# A nanobody against the MGS-like domain of carbamoyl phosphate synthase

The starting design was a 122-residue nanobody (VHH) set against the MGS-like domain of the carbamoyl phosphate synthase large chain from Streptococcus pneumoniae serotype 4. All structures and binding outcomes described here were computed, not measured.

Target sequence: LHLPTFGNVVFTIADDAKEEALNLARRFQNIGYGILATEGTAAFFASHGLQAQPVGKIGDDDKDIPSFVRKGRIQAIINTVGTKRTADEDGEQIRRSAIEHGVPLFTALDTANAMLKVLESRSFVTEAI

Starting nanobody: QVQLQESGGGLVQAGGSLRLSCTTSGFTNQDYVLSWFRQAPGEEREFVGAISLWEGKAYYADSVKGRFTISRDNAKNTFYLQMNSLKTEDTAVYYCAAKDYNTRGGPTKTYWGQGTQVTVSS

Modelled complex:
């Protein structure tokens, strides 16, 4: 299990999960991660006081999530697909890119929260032995 | 050392316009996101807008969309906020910020300017 210690985390979140994702994004930022998000998610975060760098899903070879994954600029992806969606071609390409490049991918916020709790416990340790 | 300095604040009537400037220096990599924040008396600092790092597009808080425009002149190391159709609610100290998205050297860091006061009178 490879848990990132620092890096950039991308959020692409269905509308019904954005409030829960905001809590996670704040916590990732608090321990030193850079936060990126797709436009709708980034707009939601900004309206709640959290700056996240917007990033394109698919369709811009140099400036979308798959290309930033390929370039090593993204260390983890948190992607939800909403409860009623049956197909999401952009989400599938993003997930495929993550698998191809070994980038941790979380498709459920509960799983991302569990990983974040581990990372937060490591961030408290600064004492000499 | 990263340094940011705002200028251009002042007193303006509602409905008016004002342009803020932020000069920048000391960047050690190409992964800094430049942004504007503001803080009204007794309130928390709030995001106004930024230029996305790798896309180069400006993005804004909902409260200022359509009224504020962000631009950058790399030749002059200057980052601008054009504020149009100003409202009394826009009264605040405005801060330029740079956030380092290059995390190879550790956690991300945010660098702040000293702020410039904007006062919008009715």
């Amino acid at each position: 299990l490879h848990l990132p210690t620092f890096g950039n985390v991308v959020f692409t979140i269905a509308d019904d999960a954005k409030e829960e994702a905001l809590n996670l994004a704040r916590r990732f930022q608090n321990i030193g991660y850079g936060i990126l998000a797709t436009e709708g998610t980034a707009a939601f975060f900004a309206s709640h006081g959290l700056q996240a760098q917007p990033v394109g899903k698919i369709g811009d070879d140099d400036k979308d999530i798959p290309s930033f994954v390929r370039k090593g600029r993204i260390q983890a992806i948190i992607n939800t697909v909403g409860t009623k969606r049956t197909a999401d071609e952009d989400g599938e390409q993003i997930r495929r890119s993550a698998i191809e490049h070994g980038v941790p991918l979380f498709t459920a916020l509960d799983t991302a929260n569990a990983m974040l709790k581990v990372l937060e416990s490591r961030s408290f340790v600064t004492e000499a032995i | 050392q990263v340094q940011l300095q705002e200028s251009g604040g002042g007193l303006v009537q509602a409905g008016g316009s004002l342009r803020l400037s932020c000069t920048t220096s000391g960047f050690t990599n190409q992964d800094y996101v430049l942004s504007w924040f503001r803080q009204a008396p007794g309130e928390e600092r709030e995001f106004v807008g930024a230029i996305s790092l790798w896309e180069g597009k400006a993005y804004y808080a909902d409260s200022v969309k359509g009224r504020f425009t962000i631009s950058r002149d790399n030749a002059k190391n200057t980052f601008y906020l054009q504020m149009n159709s100003l409202k009394t609610e826009d009264t605040a100290v405005y801060y330029c910020a740079a956030k380092d998205y290059n995390t190879r050297g550790g956690p991300t860091k945010t660098y702040w300017g000293q702020g410039t006061q904007v006062t919008v009178s009715s």

Residues are numbered sequentially along each chain, not by an antibody scheme. In the binder's CDR3, Y101 lay across target G34, L36 and Q53, with hydrogen bonds to target N8 and I35, while binder P107 and T108 covered target F6, G32 and G34. From CDR2, W54 rested on target L36 and F68, and Y59 on target A52 and P54. In CDR1, D31 formed a salt bridge with target R73.

Each candidate was made by mutating the parent, meaning the best binder design up to that point, and was compared with it.

## CDR3 and its supporting contacts

The first candidate was D31A + T103Q. Binder D31 had paired with target R73, and binder T103 had leaned on target G7. With these mutations, the complex was predicted to form far less readily. No reliable arrangement of the two chains emerged. Losing the charge pair or crowding the target loop with glutamine could have been responsible, but the two effects were not separated.

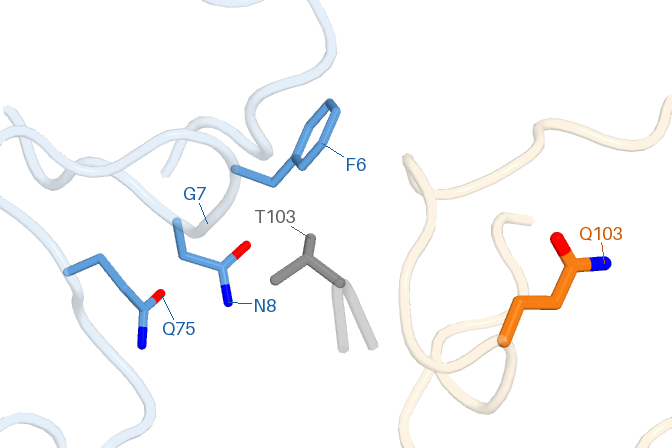
T103Q laid onto the parent's pose, with the old side chain gray, the new one orange, and target F6, G7, N8 and Q75 blue. Dashes in these pictures mark polar contacts in a single prediction; the text follows the consensus of the predictions, so the two can differ.

Y59T + Y101W replaced two tyrosines, each of which had combined packing with a hydrogen bond to target backbone, at A52 and I35 respectively. Placed in the parent, the pair shifted predicted binding very unfavorably. The binder could not be positioned with confidence. Threonine may have been too short and tryptophan too broad to reproduce those contacts.

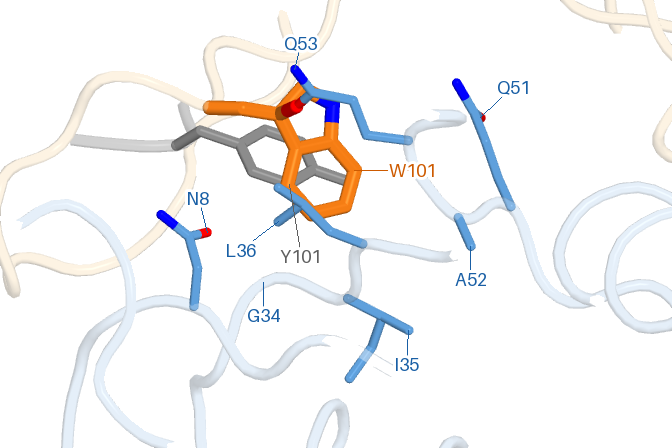
Y101W among target N8, G34, I35, L36 and Q53.

Y101I changed only the tyrosine lying over the target strand at G34, I35 and L36. Carrying it, the binder was expected to attach far less firmly. Its placement was uncertain, but this time the loss belonged to one position. Isoleucine is hydrophobic, so the site probably needed something more specific: the flat ring, its hydroxyl, or both.

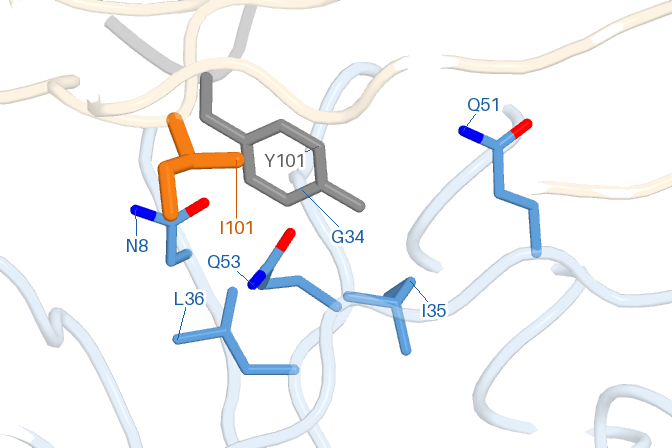
Y101I beside target N8, G34, I35, L36 and Q53.

P107I replaced the proline nestled against target F6 and G32. With this mutation, the modelled complex formed less readily, a smaller setback than the earlier ones. There was no dependable structure to inspect. Proline restricts the backbone, and its removal may have loosened this part of CDR3.

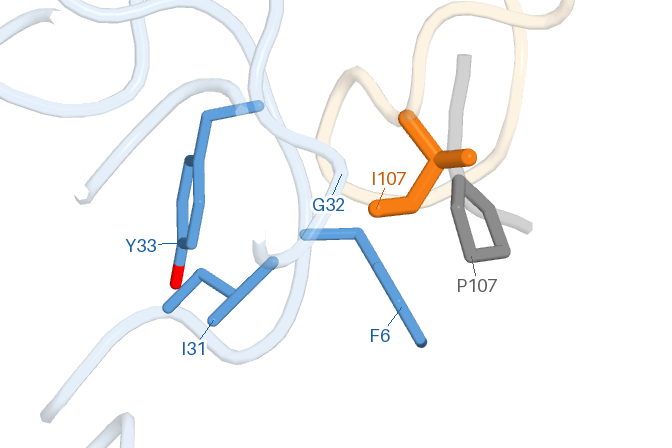
P107I overlaid on the parent's pose near target F6, I31, G32 and Y33.

## CDR1 beside the target's basic loop

The starting design was still the parent for Q30D + D31G. Binder Q30 had no consistent partner, whereas D31 held the salt bridge to target R73. Together the mutations shifted predicted binding favorably, and this candidate became the parent.

Binder D30 made no lasting contact, and G31 only grazed target Q53. Elsewhere, binder V33 gained target Q51, and binder Y59 gained target A43 and A46, while binder F37 and L53 let go of target Q51 and Q53. A more flexible CDR1 may have let the nanobody resettle, though neither mutation can be credited alone.

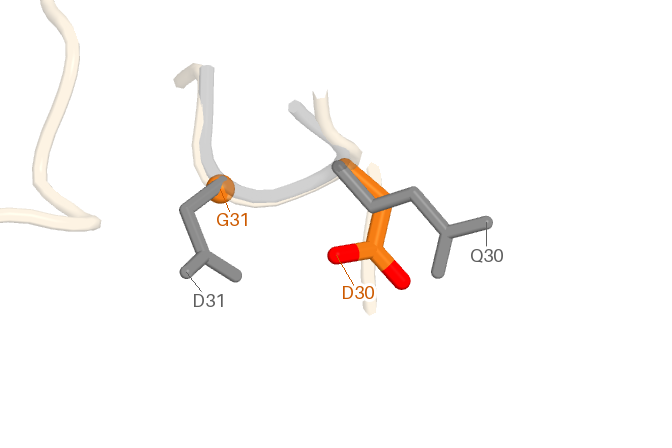
Q30D + D31G, with the old binder laid onto the new pose and no target residue near enough to draw.

## CDR2 and CDR3 along the helix and strands

In the new parent, Y59 lay on target helix residues A42, A43 and A46 and on P54, while binder T103 brushed target N8, G72 and R73. Carrying Y59I + T103Y, the binder was predicted to attach far less firmly. No trustworthy structure resulted. Isoleucine may have covered the helix poorly, or tyrosine may have been too bulky at position 103.

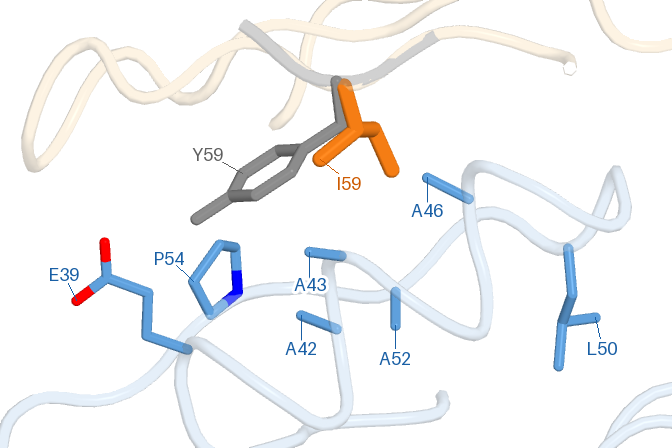
Y59I overlaid on the parent's pose against target A42, A43, A46 and P54.

G106H added a side chain to a glycine that only skimmed target F6 and G7. After this mutation, the complex was expected to form far less readily. The binding geometry was unresolved, and such light contacts do not explain the loss. Glycine may have allowed a loop shape that histidine could not.

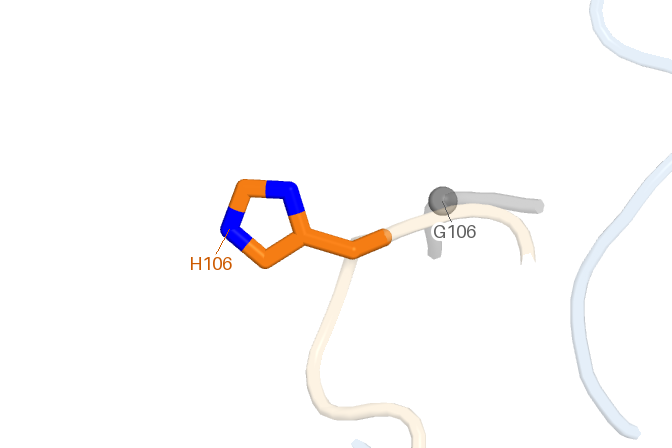
G106H overlaid on the parent's pose, with no target residue close enough to show.

Y101L + N102Q altered neighboring binder residues. Y101 had covered target G34, I35, L36 and Q53, and N102 had hydrogen-bonded to target R73. In the parent, the pair shifted computed binding sharply for the worse. The chains found no convincing fit. Leucine, like isoleucine, lacks the ring and hydroxyl, although the longer glutamine may also have contributed.

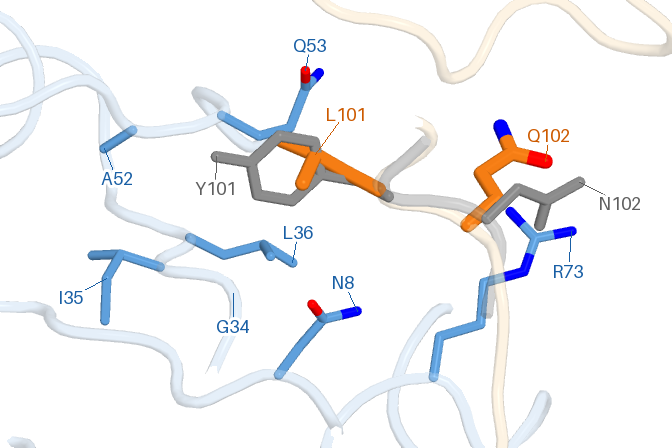
Y101L + N102Q overlaid on the parent's pose near target N8, G34, L36, Q53 and R73.

Y101S put a small hydroxyl-bearing residue in place of that same strand-covering tyrosine. With serine there, the binder was predicted to hold the target far less firmly. Its position was again in doubt. A hydroxyl alone was apparently insufficient without the ring's reach and packing surface.

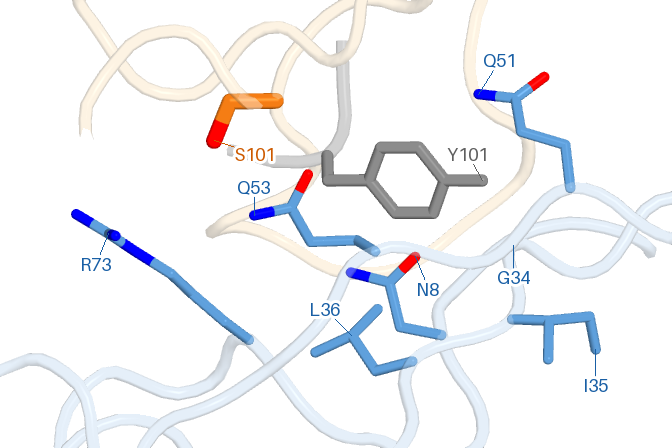
Y101S overlaid on the parent's pose beside target N8, G34, I35, L36 and Q53.

W54P + Y59F changed two CDR2 aromatics. W54 had contacted target Q53, K63 and F68, and Y59 the target helix and P54. With both mutations, the modelled complex formed far less readily. No reliable contacts could be read. Proline removes a large ring and constrains the backbone, making it the likelier cause, but the lost tyrosine hydroxyl was not tested separately.

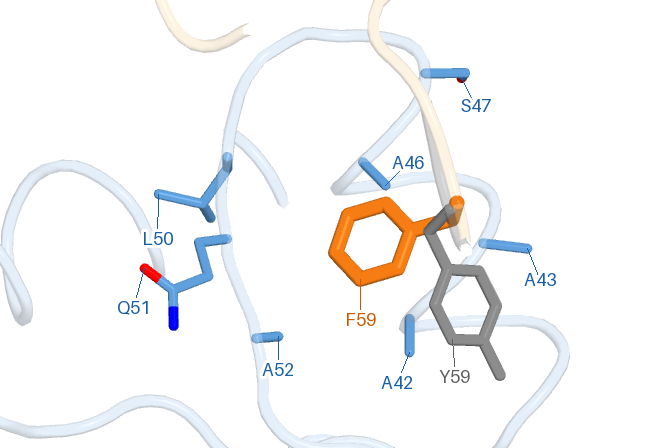
Y59F overlaid on the parent's pose near target A42, A43, A46 and A52.

T108P replaced a CDR3 threonine resting on target G34. Placed in the parent, it shifted predicted binding very favorably and was carried forward. The proline lay against both Y33 and G34 of the target, while binder R104 lost a hydrogen bond to the backbone of target K71. Prolines often pack well beside aromatic residues, and this one may also have stiffened the loop in a suitable shape.

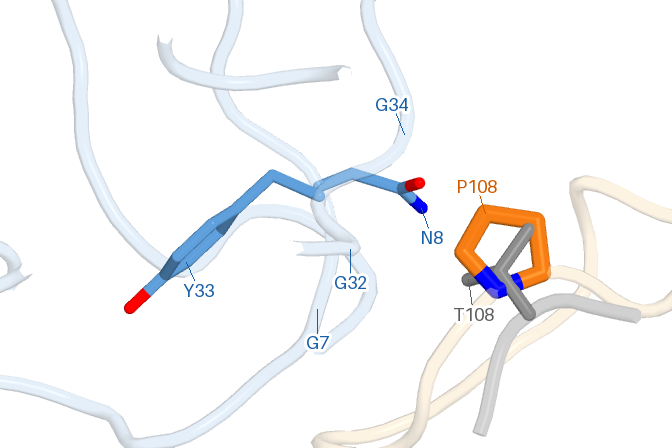
T108P beside target G7, N8, G32, Y33 and G34.

V33T + Y59V was made in the parent that now included P108. Binder V33 had packed against target Q51 and Q53, and binder Y59 against target A42, A43, A46 and P54. Carrying the pair, the binder was expected to attach far less firmly.

Binder T33 scarcely reached the two glutamines, and V59 kept only target A43 and A46. Binder W54 picked up target P54, but binder N102 lost its bond to target R73. Thinner packing at both mutated sites plausibly explained the decline.

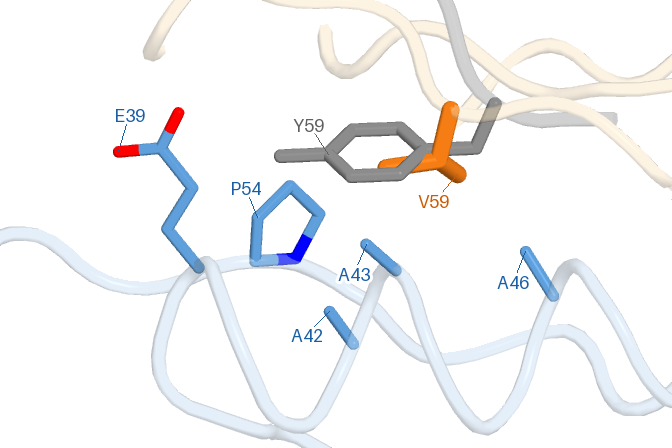
Y59V facing target E39, A42, A43, A46 and P54.

W54Y + E55N replaced the tryptophan touching target Q53, K63 and F68, along with a glutamate that had no regular partner. With these mutations, the complex was predicted to form about as readily, so the parent was kept.

Binder Y54 packed against target P54, V55 and K63 and hydrogen-bonded to target G56, D60 and K63. Binder N55 bonded to target E39 and touched target P54. Polar groups must give up water to bond with each other, which may be why the added bonds brought no clear gain.

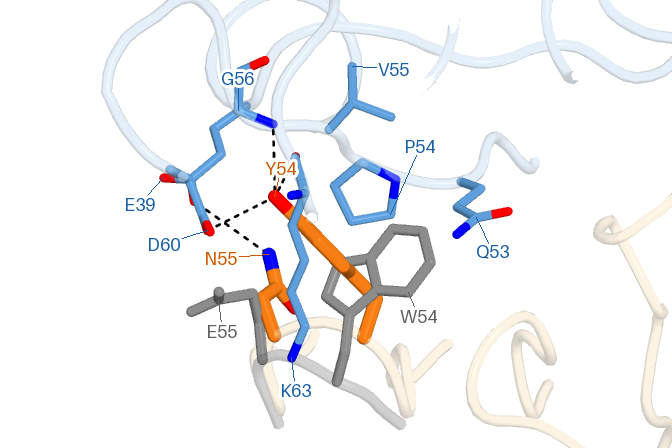
W54Y + E55N among target E39, P54, V55, G56, D60 and K63.

## CDR1 and CDR3 around target Q53 and R73

G31D + R104N returned aspartate to a position where glycine had grazed target Q53, and replaced an arginine with no stable contact. In the parent, the pair shifted predicted binding favorably, and both mutations were carried forward.

Binder D31 hydrogen-bonded to target Q53 and formed salt bridges with target K63 and R73, while binder N104 had no consistent partner. Binder W54 traded target F68 for G56. Adding a negative charge and removing a positive one probably suited this basic patch, though their shares are unknown.

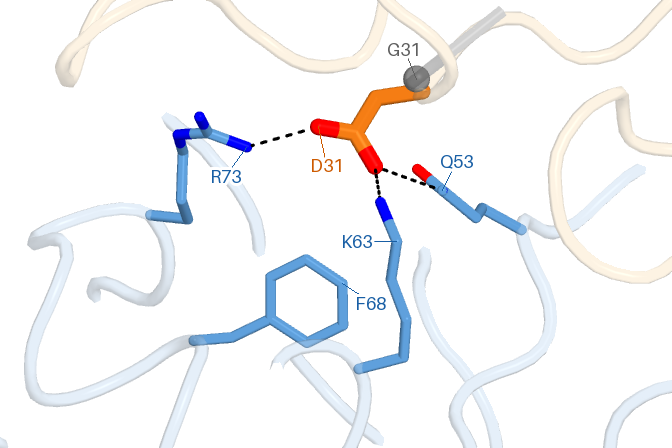
G31D beside target Q53, K63, F68 and R73.

V33T + Y101W changed the valine on target Q51 and Q53 and the tyrosine on target G34, L36 and Q53. Carrying both, the binder was predicted to attach far less firmly. It had no well-defined placement. Each mutation had appeared in another unfavorable pair, so either could have disturbed the packing around target Q53.

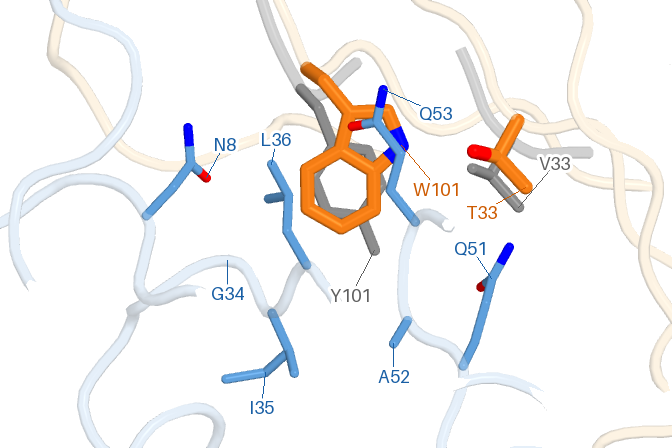
V33T + Y101W near target N8, G34, L36, Q51 and Q53.

D31L + G105E replaced the aspartate engaging target Q53, K63 and R73, and a glycine lightly touching target F6 and G7. After these mutations, the complex was expected to form far less readily.

Binder L31 packed against target F68 and R73 but could form no salt bridges, and E105 found no steady partner. Among other shifts, binder N102 lost its bond to target R73. Hydrophobic contact may have been a poor exchange for charge pairing, or glutamate may have strained CDR3.

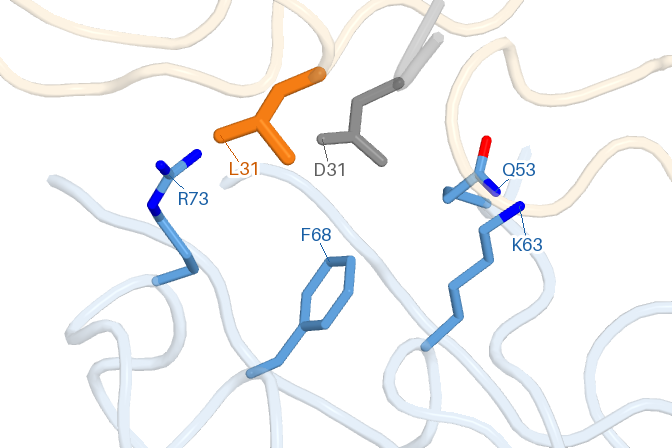
D31L among target Q53, K63, F68 and R73.

## The interface as a whole

The best design was the candidate produced by G31D + R104N. It differed from the start by Q30D + R104N + T108P and was predicted to bind far better, with a confidently modelled interface.

Final nanobody: QVQLQESGGGLVQAGGSLRLSCTTSGFTNDDYVLSWFRQAPGEEREFVGAISLWEGKAYYADSVKGRFTISRDNAKNTFYLQMNSLKTEDTAVYYCAAKDYNTNGGPPKTYWGQGTQVTVSS

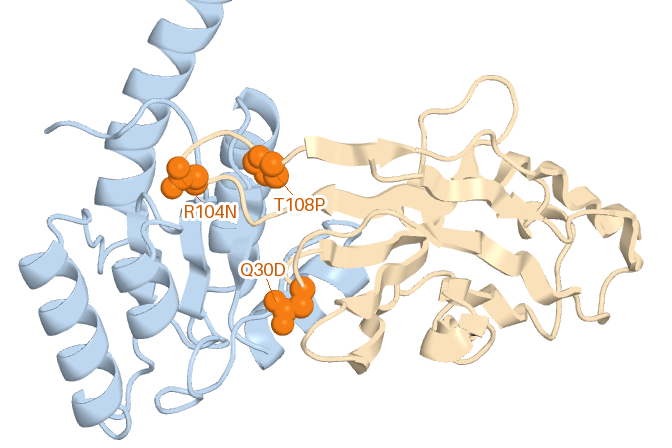
The whole final complex, with the target pale blue, the binder pale orange, and side chains that differ from the start as orange spheres.

The predictions favored a binder with tyrosine at 101, spread over the target strand at G34 and L36, and prolines at 107 and 108 against target F6, Y33 and G34. On evidence from paired mutations, they also favored keeping binder Y59 on the alanine-rich helix, V33 against target Q51 and Q53, and an aromatic residue at binder position 54.

Near target K63 and R73, the predictions favored acidic and polar partners. In the final model, binder D30 paired with target K63, binder D31 paired with both basic residues, and binder N102 hydrogen-bonded to target R73.

They argued against aliphatic or small residues at binder position 101, isoleucine at 107 and histidine in place of G106. Less directly, they disfavored tryptophan at 101, smaller side chains at 59, proline at 54 and glutamate at 105. Extra hydrogen bonds alone did not ensure better predicted binding.